Side-chain replacements in a nanobody against a DUF732 protein

The target was a DUF732 domain-containing protein, of which the sequence used here may represent a single domain. Its binding site was mostly helical, with small and hydrophobic residues lying among charged ones. The binder was a nanobody (VHH). All structures and outcomes described here were computed, and none was backed by an experimental measurement of affinity.

Target sequence: MRVTASLATLLILVGCGSSEDENKLTTKDKAYVKVVREEITGVQDMSDEKLVALAITACEVSSSGENFFETIRKISAYNLTESDASYLTGAAFAAYCPENLEKLDQ

Starting nanobody sequence: EVQLVESGGGLVQPGRSLTLSCAASGFTIRGLLLGWYRQAPGKQRELVAAILLLIIHYADSVKGRFTISRDNAKNSIYLQMNSLRPEDTALYYCAANGFRGIIVYWGQGTQVTVSS

Co-folded model of the target and the binder:
């Protein structure tokens, strides 16, 4: 059983750098996170922000010229199975860098 | 056997609407990347719209006019095309991708012709 109550107090007075979830997550980010958490079991310990950051990394790797398989290999280095990394990478392309969706056919 | 079958194409006047359908058999579409592509004569195939569960993307040329949707119970996806223009004339294909890059299923296509 996880003890997550401590997160509730995280936002106390710390100058709360204004860091509530409404600060940075767009509607697109929330849709992406929901899809990934529903479909992949290996991401349960990653924060929403980390999941979005990893999606951006996948887009950057692909845009730098790596093919889909090589992008998955790099993403799997974040403690993900290749299957989970593959799904995460495809979802990242759909959400953040749709120009890379043509690479799924290659 | 695995199949994607498109339907709903036709000849329409500019400004009118069509709804394309794509029925999948032999596999379940939930969790797959589903898309509509089109190819005009002499041009490369281009992505029109894609849907992955809650994530939806449209090409800039169709944004605001076309709507992609999915019905898991009918194992089908749809493309509602409003305000059609002559440049939308193309053979429209649906496709499904399970990720891993190895298996992409394509339909045979349905022709949409927009002409006065």
């Amino acid at each position: 059983m996880r003890v997550t109550a401590s997160l509730a107090t995280l936002l106390i007075l710390v100058g709360c750098g204004s860091s509530e979830d409404e600060n940075k997550l767009t509607t697109k980010d929330k849709a992406y996170v929901k899809v990934v958490r529903e479909e992949i079991t290996g991401v349960q310990d990653m924060s929403d922000e980390k999941l979005v950051a990893l999606a951006i990394t996948a887009c950057e790797v692909s845009s730098s010229g790596e093919n889909f398989f090589e992008t998955i290999r790099k993403i799997s280095a974040y403690n993900l199975t290749e299957s989970d990394a593959s799904y995460l990478t495809g979802a990242a392309f759909a959400a953040y860098c749709p120009e890379n969706l043509e690479k799924l056919d290659q | 056997e695995v199949q994607l079958v498109e339907s709903g194409g036709g000849l329409v006047q500019p400004g009118r609407s069509l709804t394309l359908s794509c029925a999948a058999s032999g596999f379940t579409i939930r969790g797959l990347l589903l898309g509509w592509y089109r190819q005009a004569p002499g041009k490369q195939r281009e992505l029109v719209a894609a849907i992955l569960l809650l994530i939806i993307h449209y090409a800039d040329s169709v944004k605001g006019r076309f709507t992609i949707s999915r019905d898991n119970a009918k194992n089908s996806i749809y493309l509602q095309m409003n305000s059609l223009r002559p440049e939308d004339t193309a053979l429209y294909y649906c496709a499904a991708n399970g990720f891993r890059g190895i298996i992409v299923y394509w339909g045979q296509g349905t022709q949409v012709t927009v002409s006065s």

Residues are numbered sequentially along each chain, not by an antibody numbering scheme. In the starting model, the nanobody's CDR2 residues L52 through I55 lay against the target surface around V35, and H57 touched target P98. From CDR3, N97 met target L104, while F99 rested on target Y87, G90 and L104. Each round altered the best design so far and was judged against it.

Round 1 made the replacement I55->L in CDR2, which was predicted to weaken binding. Isoleucine had touched target Y32, V35, A94 and A95. Leucine exchanged A94 for A31, and binder L47 gained a backbone hydrogen bond to target E102. As the two side chains are equal in size and similarly hydrophobic, the position of the branch probably mattered. The starting design was retained.

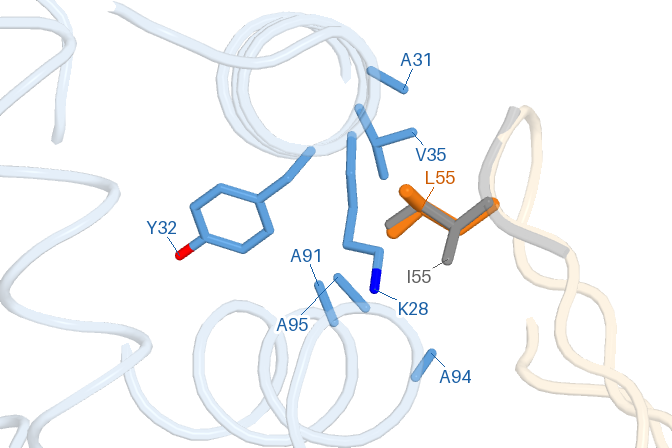
The I55->L replacement, with the old side chain in gray, the new one in orange and target residues, including A31, Y32, V35, A94 and A95, in blue. Each close-up shows one of several predicted models, with close polar atoms joined by dashes; the discussion ignores those that don't recur across predictions.

In round 2, F99->L in CDR3 was predicted to be advantageous. Leucine kept the packing against target Y87 and G90, gave up target L104 and formed a backbone hydrogen bond to target S86. A glycine leaves a helix surface open to close approach, and a smaller side chain may have settled there more easily than the rigid ring. L99 was carried forward.

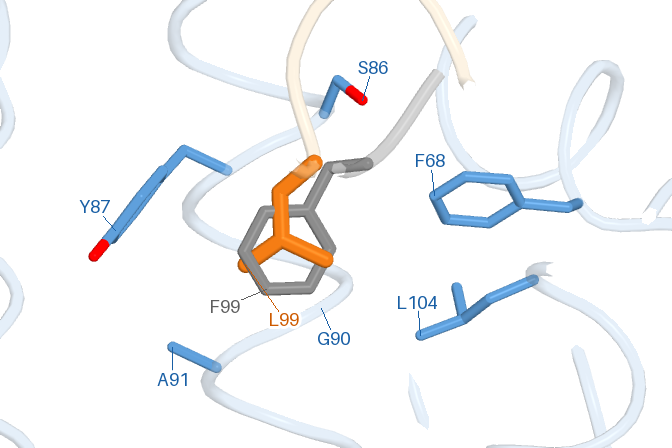
The F99->L replacement beside target S86, Y87, G90 and L104.

Round 3 introduced L54->E in CDR2, and predicted binding was improved. Leucine had lain against target A31, K34 and V35. Glutamate still packed against K34 and now formed a salt bridge with it, although it also came near the like charge of target E38. Lysine offers both a hydrocarbon stem and a positive tip, and engaging both apparently outweighed any repulsion. E54 joined the best design so far.

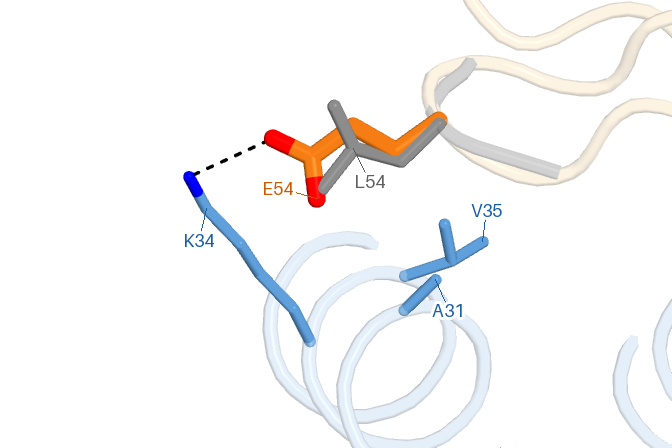
The L54->E replacement with target A31, K34 and V35.

Round 4 combined G101->R and V104->S in CDR3, giving a better predicted binder. Binder position 101 had no lasting contact with the target as either glycine or arginine. Valine had only grazed target L104 and D105, whereas serine settled against D105, a reasonable neighbour for a small polar group. Elsewhere, binder L33, L47 and L99 gained packing against target L101, P98 and L104, respectively, and binder G31 lost its backbone hydrogen bond to target Y87. Neither replacement could be credited alone, and both were kept.

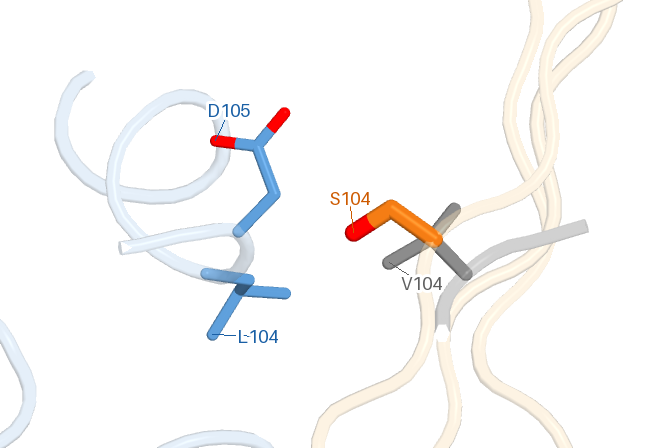
The V104->S replacement next to target L104 and D105.

In round 5, L99->F was predicted to be damaging. The restored phenylalanine had the same partners as leucine, including the backbone hydrogen bond to target S86, so that bond could not explain the preference for leucine. Some polar contacts appeared elsewhere, but binder L47, L52 and I55 lost packing against target P98, Y87 and A91, respectively. The ring may have shifted how the rest of the nanobody sat. L99 stayed.

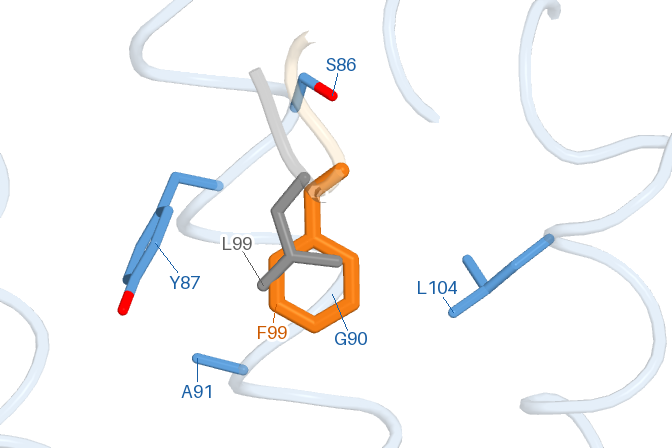
The L99->F replacement among target S86, Y87, G90 and L104.

Round 6 paired L99->W with I102->V, and predicted binding was greatly reduced. Tryptophan held on to target S86, Y87 and G90 but lost L104. Valine kept the contact that isoleucine had made with target F68 and added F69. Binder R100 lost its salt bridge to target D84, although others formed with target E39 and D105. Excess bulk at position 99 would fit the phenylalanine result, but the valine may have contributed. Neither was kept.

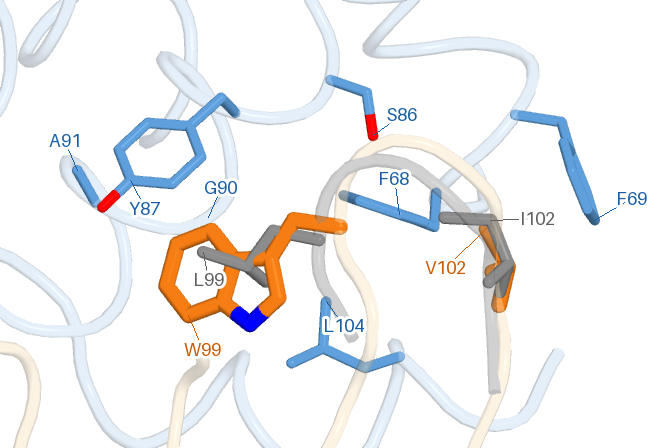
The L99->W and I102->V replacements with target F68, F69, Y87, G90 and L104.

Round 7 tried L99->I, which produced a poorer predicted binder. Isoleucine reached the same target residues as leucine, yet binder L47, N97 and S104 lost their packing against target P98, L104 and D105, respectively. Branching next to the backbone may have changed the seating of the loop, which suggested that shape mattered here as well as size. Leucine was again retained.

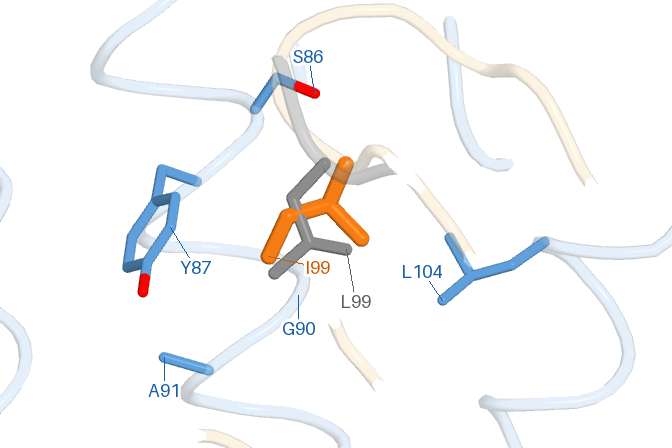
The L99->I replacement near target S86, Y87, G90 and L104.

In round 8, E54->G was predicted to weaken binding. Without a side chain, this position lost both the packing and the salt bridge with target K34, and only brushed target A31 and V35. Relief from the nearby negative charge of target E38 evidently did not compensate, and glycine may also have loosened the loop. E54 remained.

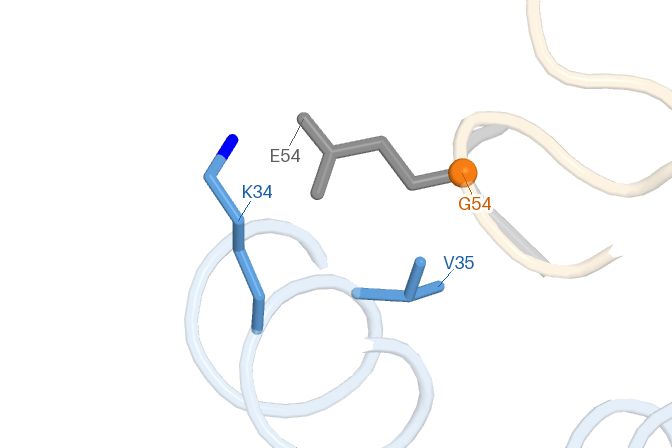
The E54->G replacement beside target K34 and V35.

Round 9 made L33->V in CDR1, which was predicted to be tolerated, with essentially no change in binding. Leucine had touched target L101, and valine touched both L101 and L104. Either aliphatic side chain seemed adequate for this hydrophobic patch. With no clear gain, the best design so far kept L33.

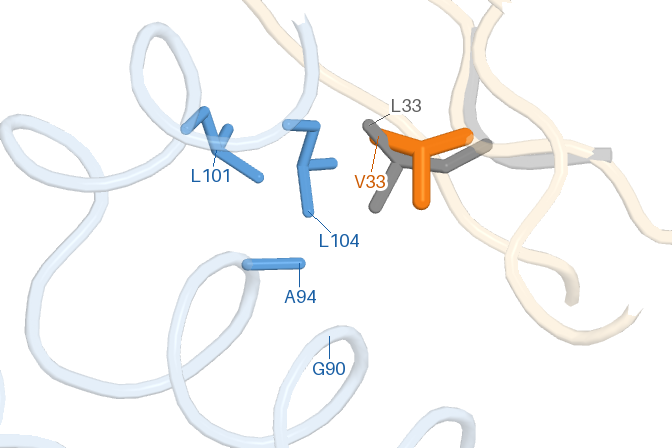
The L33->V replacement with target G90, A94, L101 and L104.

Round 10 brought E54->Q together with I55->K, and the pair was predicted to be severely damaging. No reliable binding pose emerged, so the new contacts could not be described. Beforehand, E54 had paired with target K34, and I55 had nestled among target A31, Y32, V35, A91, A94 and A95. Neutralizing the glutamate and placing a charge in hydrophobic surroundings were both plausible costs, but their shares could not be separated. Both replacements were discarded.

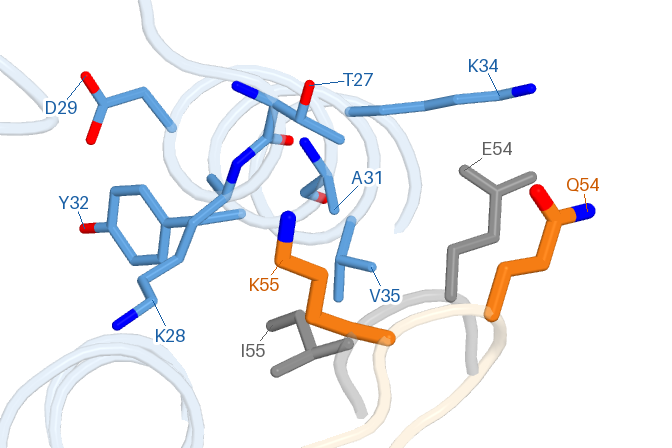
The E54->Q and I55->K replacements laid onto the earlier design's pose, with target K28, A31, Y32, K34 and V35.

In round 11, I55->F gave a much poorer predicted binder. The ring kept target A31, Y32, A94 and A95 but lost V35 and A91. Neighbouring contacts also rearranged, with binder E54 no longer packing against target K34 and binder L52 moving from target Y87 to A94. Taken with the leucine variant, this suggested a hollow that matched the shape of isoleucine, where hydrophobicity alone was insufficient. I55 stayed.

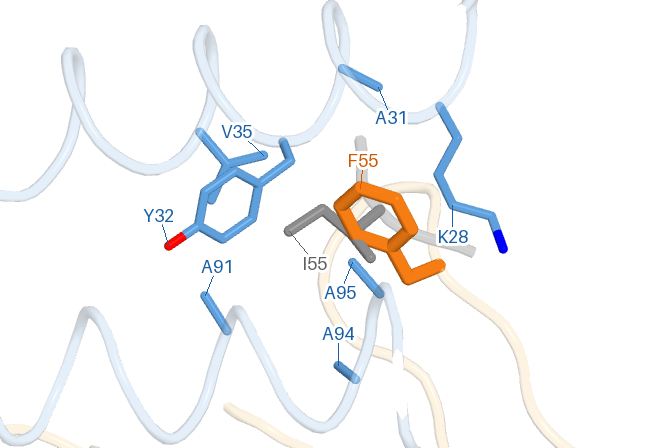
The I55->F replacement among target A31, Y32, V35, A91, A94 and A95.

Round 12 tested S104->M, and predicted binding was reduced. Serine had rested against target D105, whereas methionine found no stable partner. Binder L33, L47 and I55 also lost some packing, although R30 and G31 regained polar contacts with target E39 and Y87. A long nonpolar side chain was probably ill suited to this acidic spot, and serine was retained.

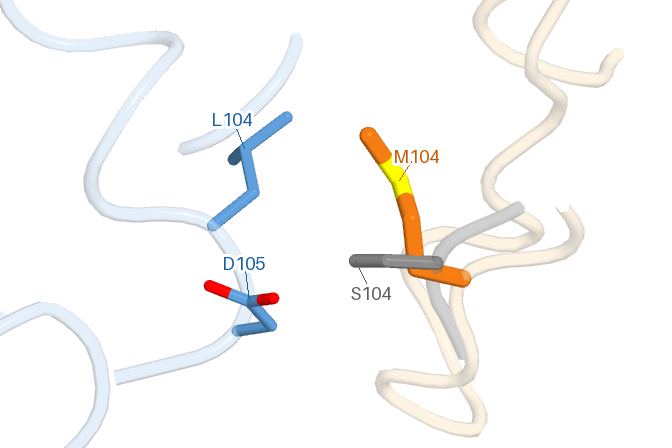
The S104->M replacement next to target L104 and D105.

Round 13 introduced N97->Q in CDR3, leaving predicted binding about unchanged. Asparagine had packed against target L104, while the longer glutamine formed a hydrogen bond to target D105. Binder I102 picked up target L104 and binder S104 switched from packing to hydrogen bonding with D105, but binder L47 lost target P98. The gains and losses appeared to cancel, and N97 was kept.

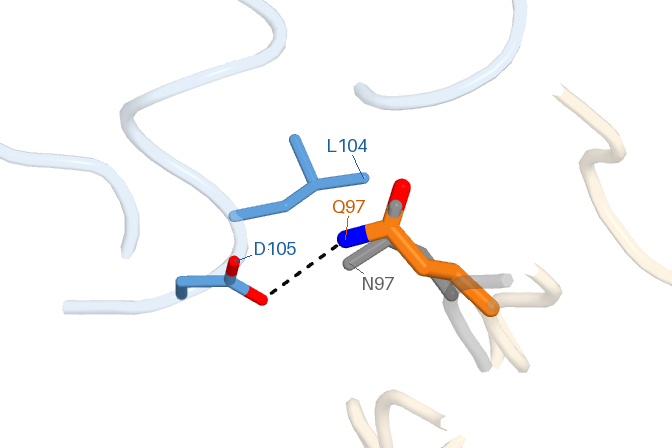
The N97->Q replacement with target L104 and D105.

In round 14, L33->Q was predicted to be damaging. Glutamine kept the contact with target L101 and added L104, just as valine had, so the partners alone did not explain the outcome. A polar amide gives up favourable contacts with water when it lies against leucines, which may have been the cost. Binder L52 and I55 also lost target Y87 and A91, respectively. The replacement was dropped.

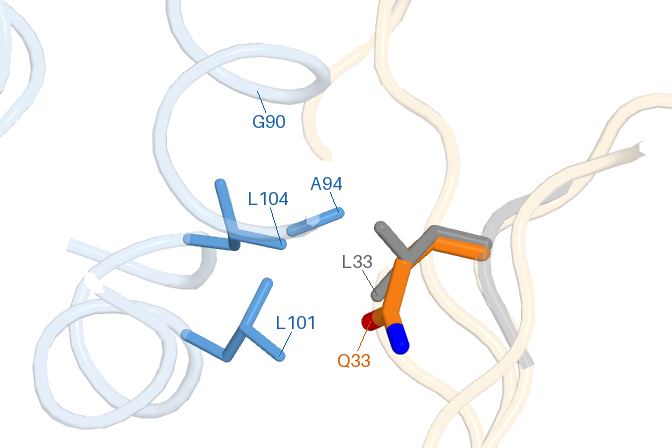
The L33->Q replacement near target G90, A94, L101 and L104.

Round 15 made L52->F in CDR2, which was predicted to weaken binding sharply. Phenylalanine retained leucine's contacts with target V35, Y87 and A91 and added A94. However, binder L53 lost target E39, I55 lost target A91, and E54 moved away from target E38. The larger ring may have displaced the surrounding loop, costing more than its added contact was worth. L52 remained.

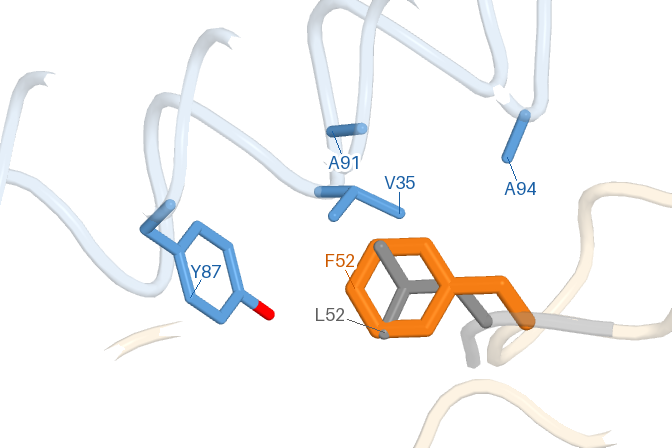
The L52->F replacement against target V35, Y87, A91 and A94.

Round 16 combined L33->Y with E54->W, and the result was a far poorer predicted binder. The variant could not be placed on the target with confidence. Large aromatic groups had replaced both the leucine that touched target L101 and the glutamate that paired with target K34. Crowding or the missing charge could have been responsible, but there were no dependable contacts to decide the matter. Neither replacement was carried forward.

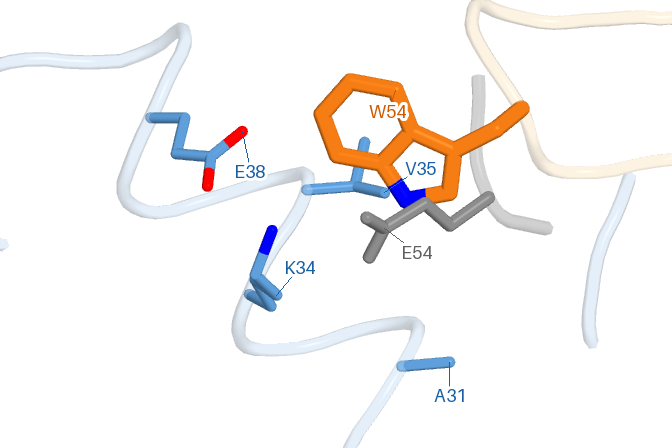
The E54->W replacement with target A31, K34, V35 and E38.

In round 17, H57->S in CDR2 was predicted to strengthen binding. Histidine had simply leaned on target P98. Serine preserved that contact and added a hydrogen bond to the backbone of target A94, probably because its short side chain could bring a hydroxyl close to the helix. Binder L47 gained target L101, while I55 lost target A91 and S104 lost target D105. The replacement was kept.

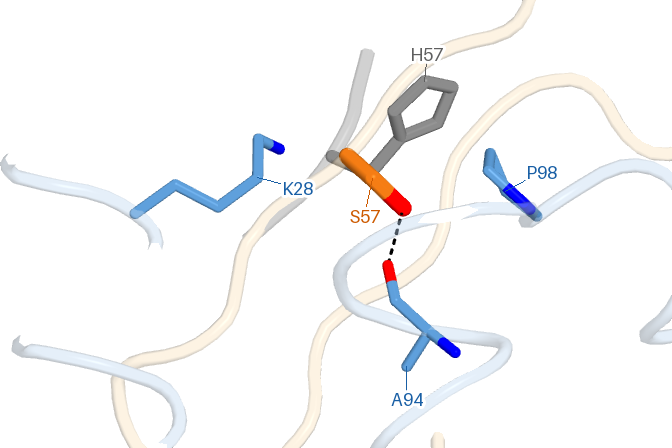
The H57->S replacement beside target K28, A94 and P98.

That variant was the best design overall. It carried L54->E, H57->S, F99->L, G101->R and V104->S, had a confidently modelled interface, and was a far better predicted binder than the start.

Final nanobody sequence: EVQLVESGGGLVQPGRSLTLSCAASGFTIRGLLLGWYRQAPGKQRELVAAILLEIISYADSVKGRFTISRDNAKNSIYLQMNSLRPEDTALYYCAANGLRRIISYWGQGTQVTVSS

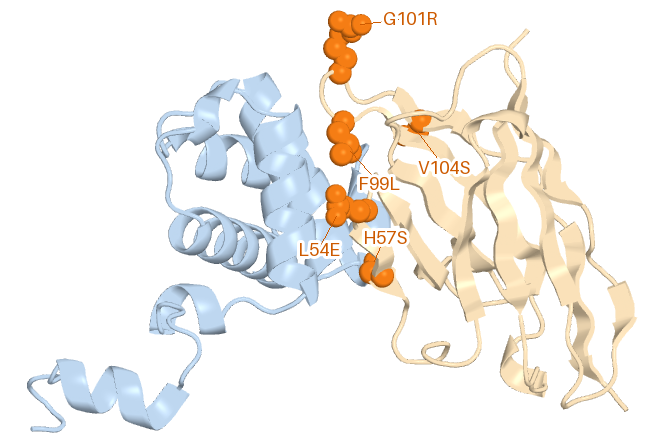
The whole final complex, with the target in pale blue, the binder in pale orange and the side chains that differ from the start as orange spheres.

Against this target, the predictions favored a core of closely fitted aliphatic side chains: binder L52 on target V35, Y87 and A91, binder I55 among target A31, Y32, V35, A94 and A95, and binder L99 on target Y87, G90 and L104. Binder position 33 accepted leucine or valine against target L101. Around this core, they favored glutamate at 54 to pair with target K34 and serine at 57 to reach the backbone of target A94. Serine was preferred to methionine at binder position 104, and either asparagine or glutamine served at 97.

The final model also relied on contacts that were never tested in isolation. Binder R100 engaged target E39, S83, D84 and Y87, L53 lay on target V35 and E39, and I102 touched target F68. Framework residues Y37, R45 and L47 covered target P98, L101 and E102.

The predictions disfavored aromatic rings at binder positions 52, 55 and 99, swaps between leucine and isoleucine at 55 and 99, glutamine at 33, and loss of the acidic side chain at 54. Additional contacts did not reliably improve predicted binding, and the favored side chains appeared to be those whose shape and polarity matched their own patch of the target.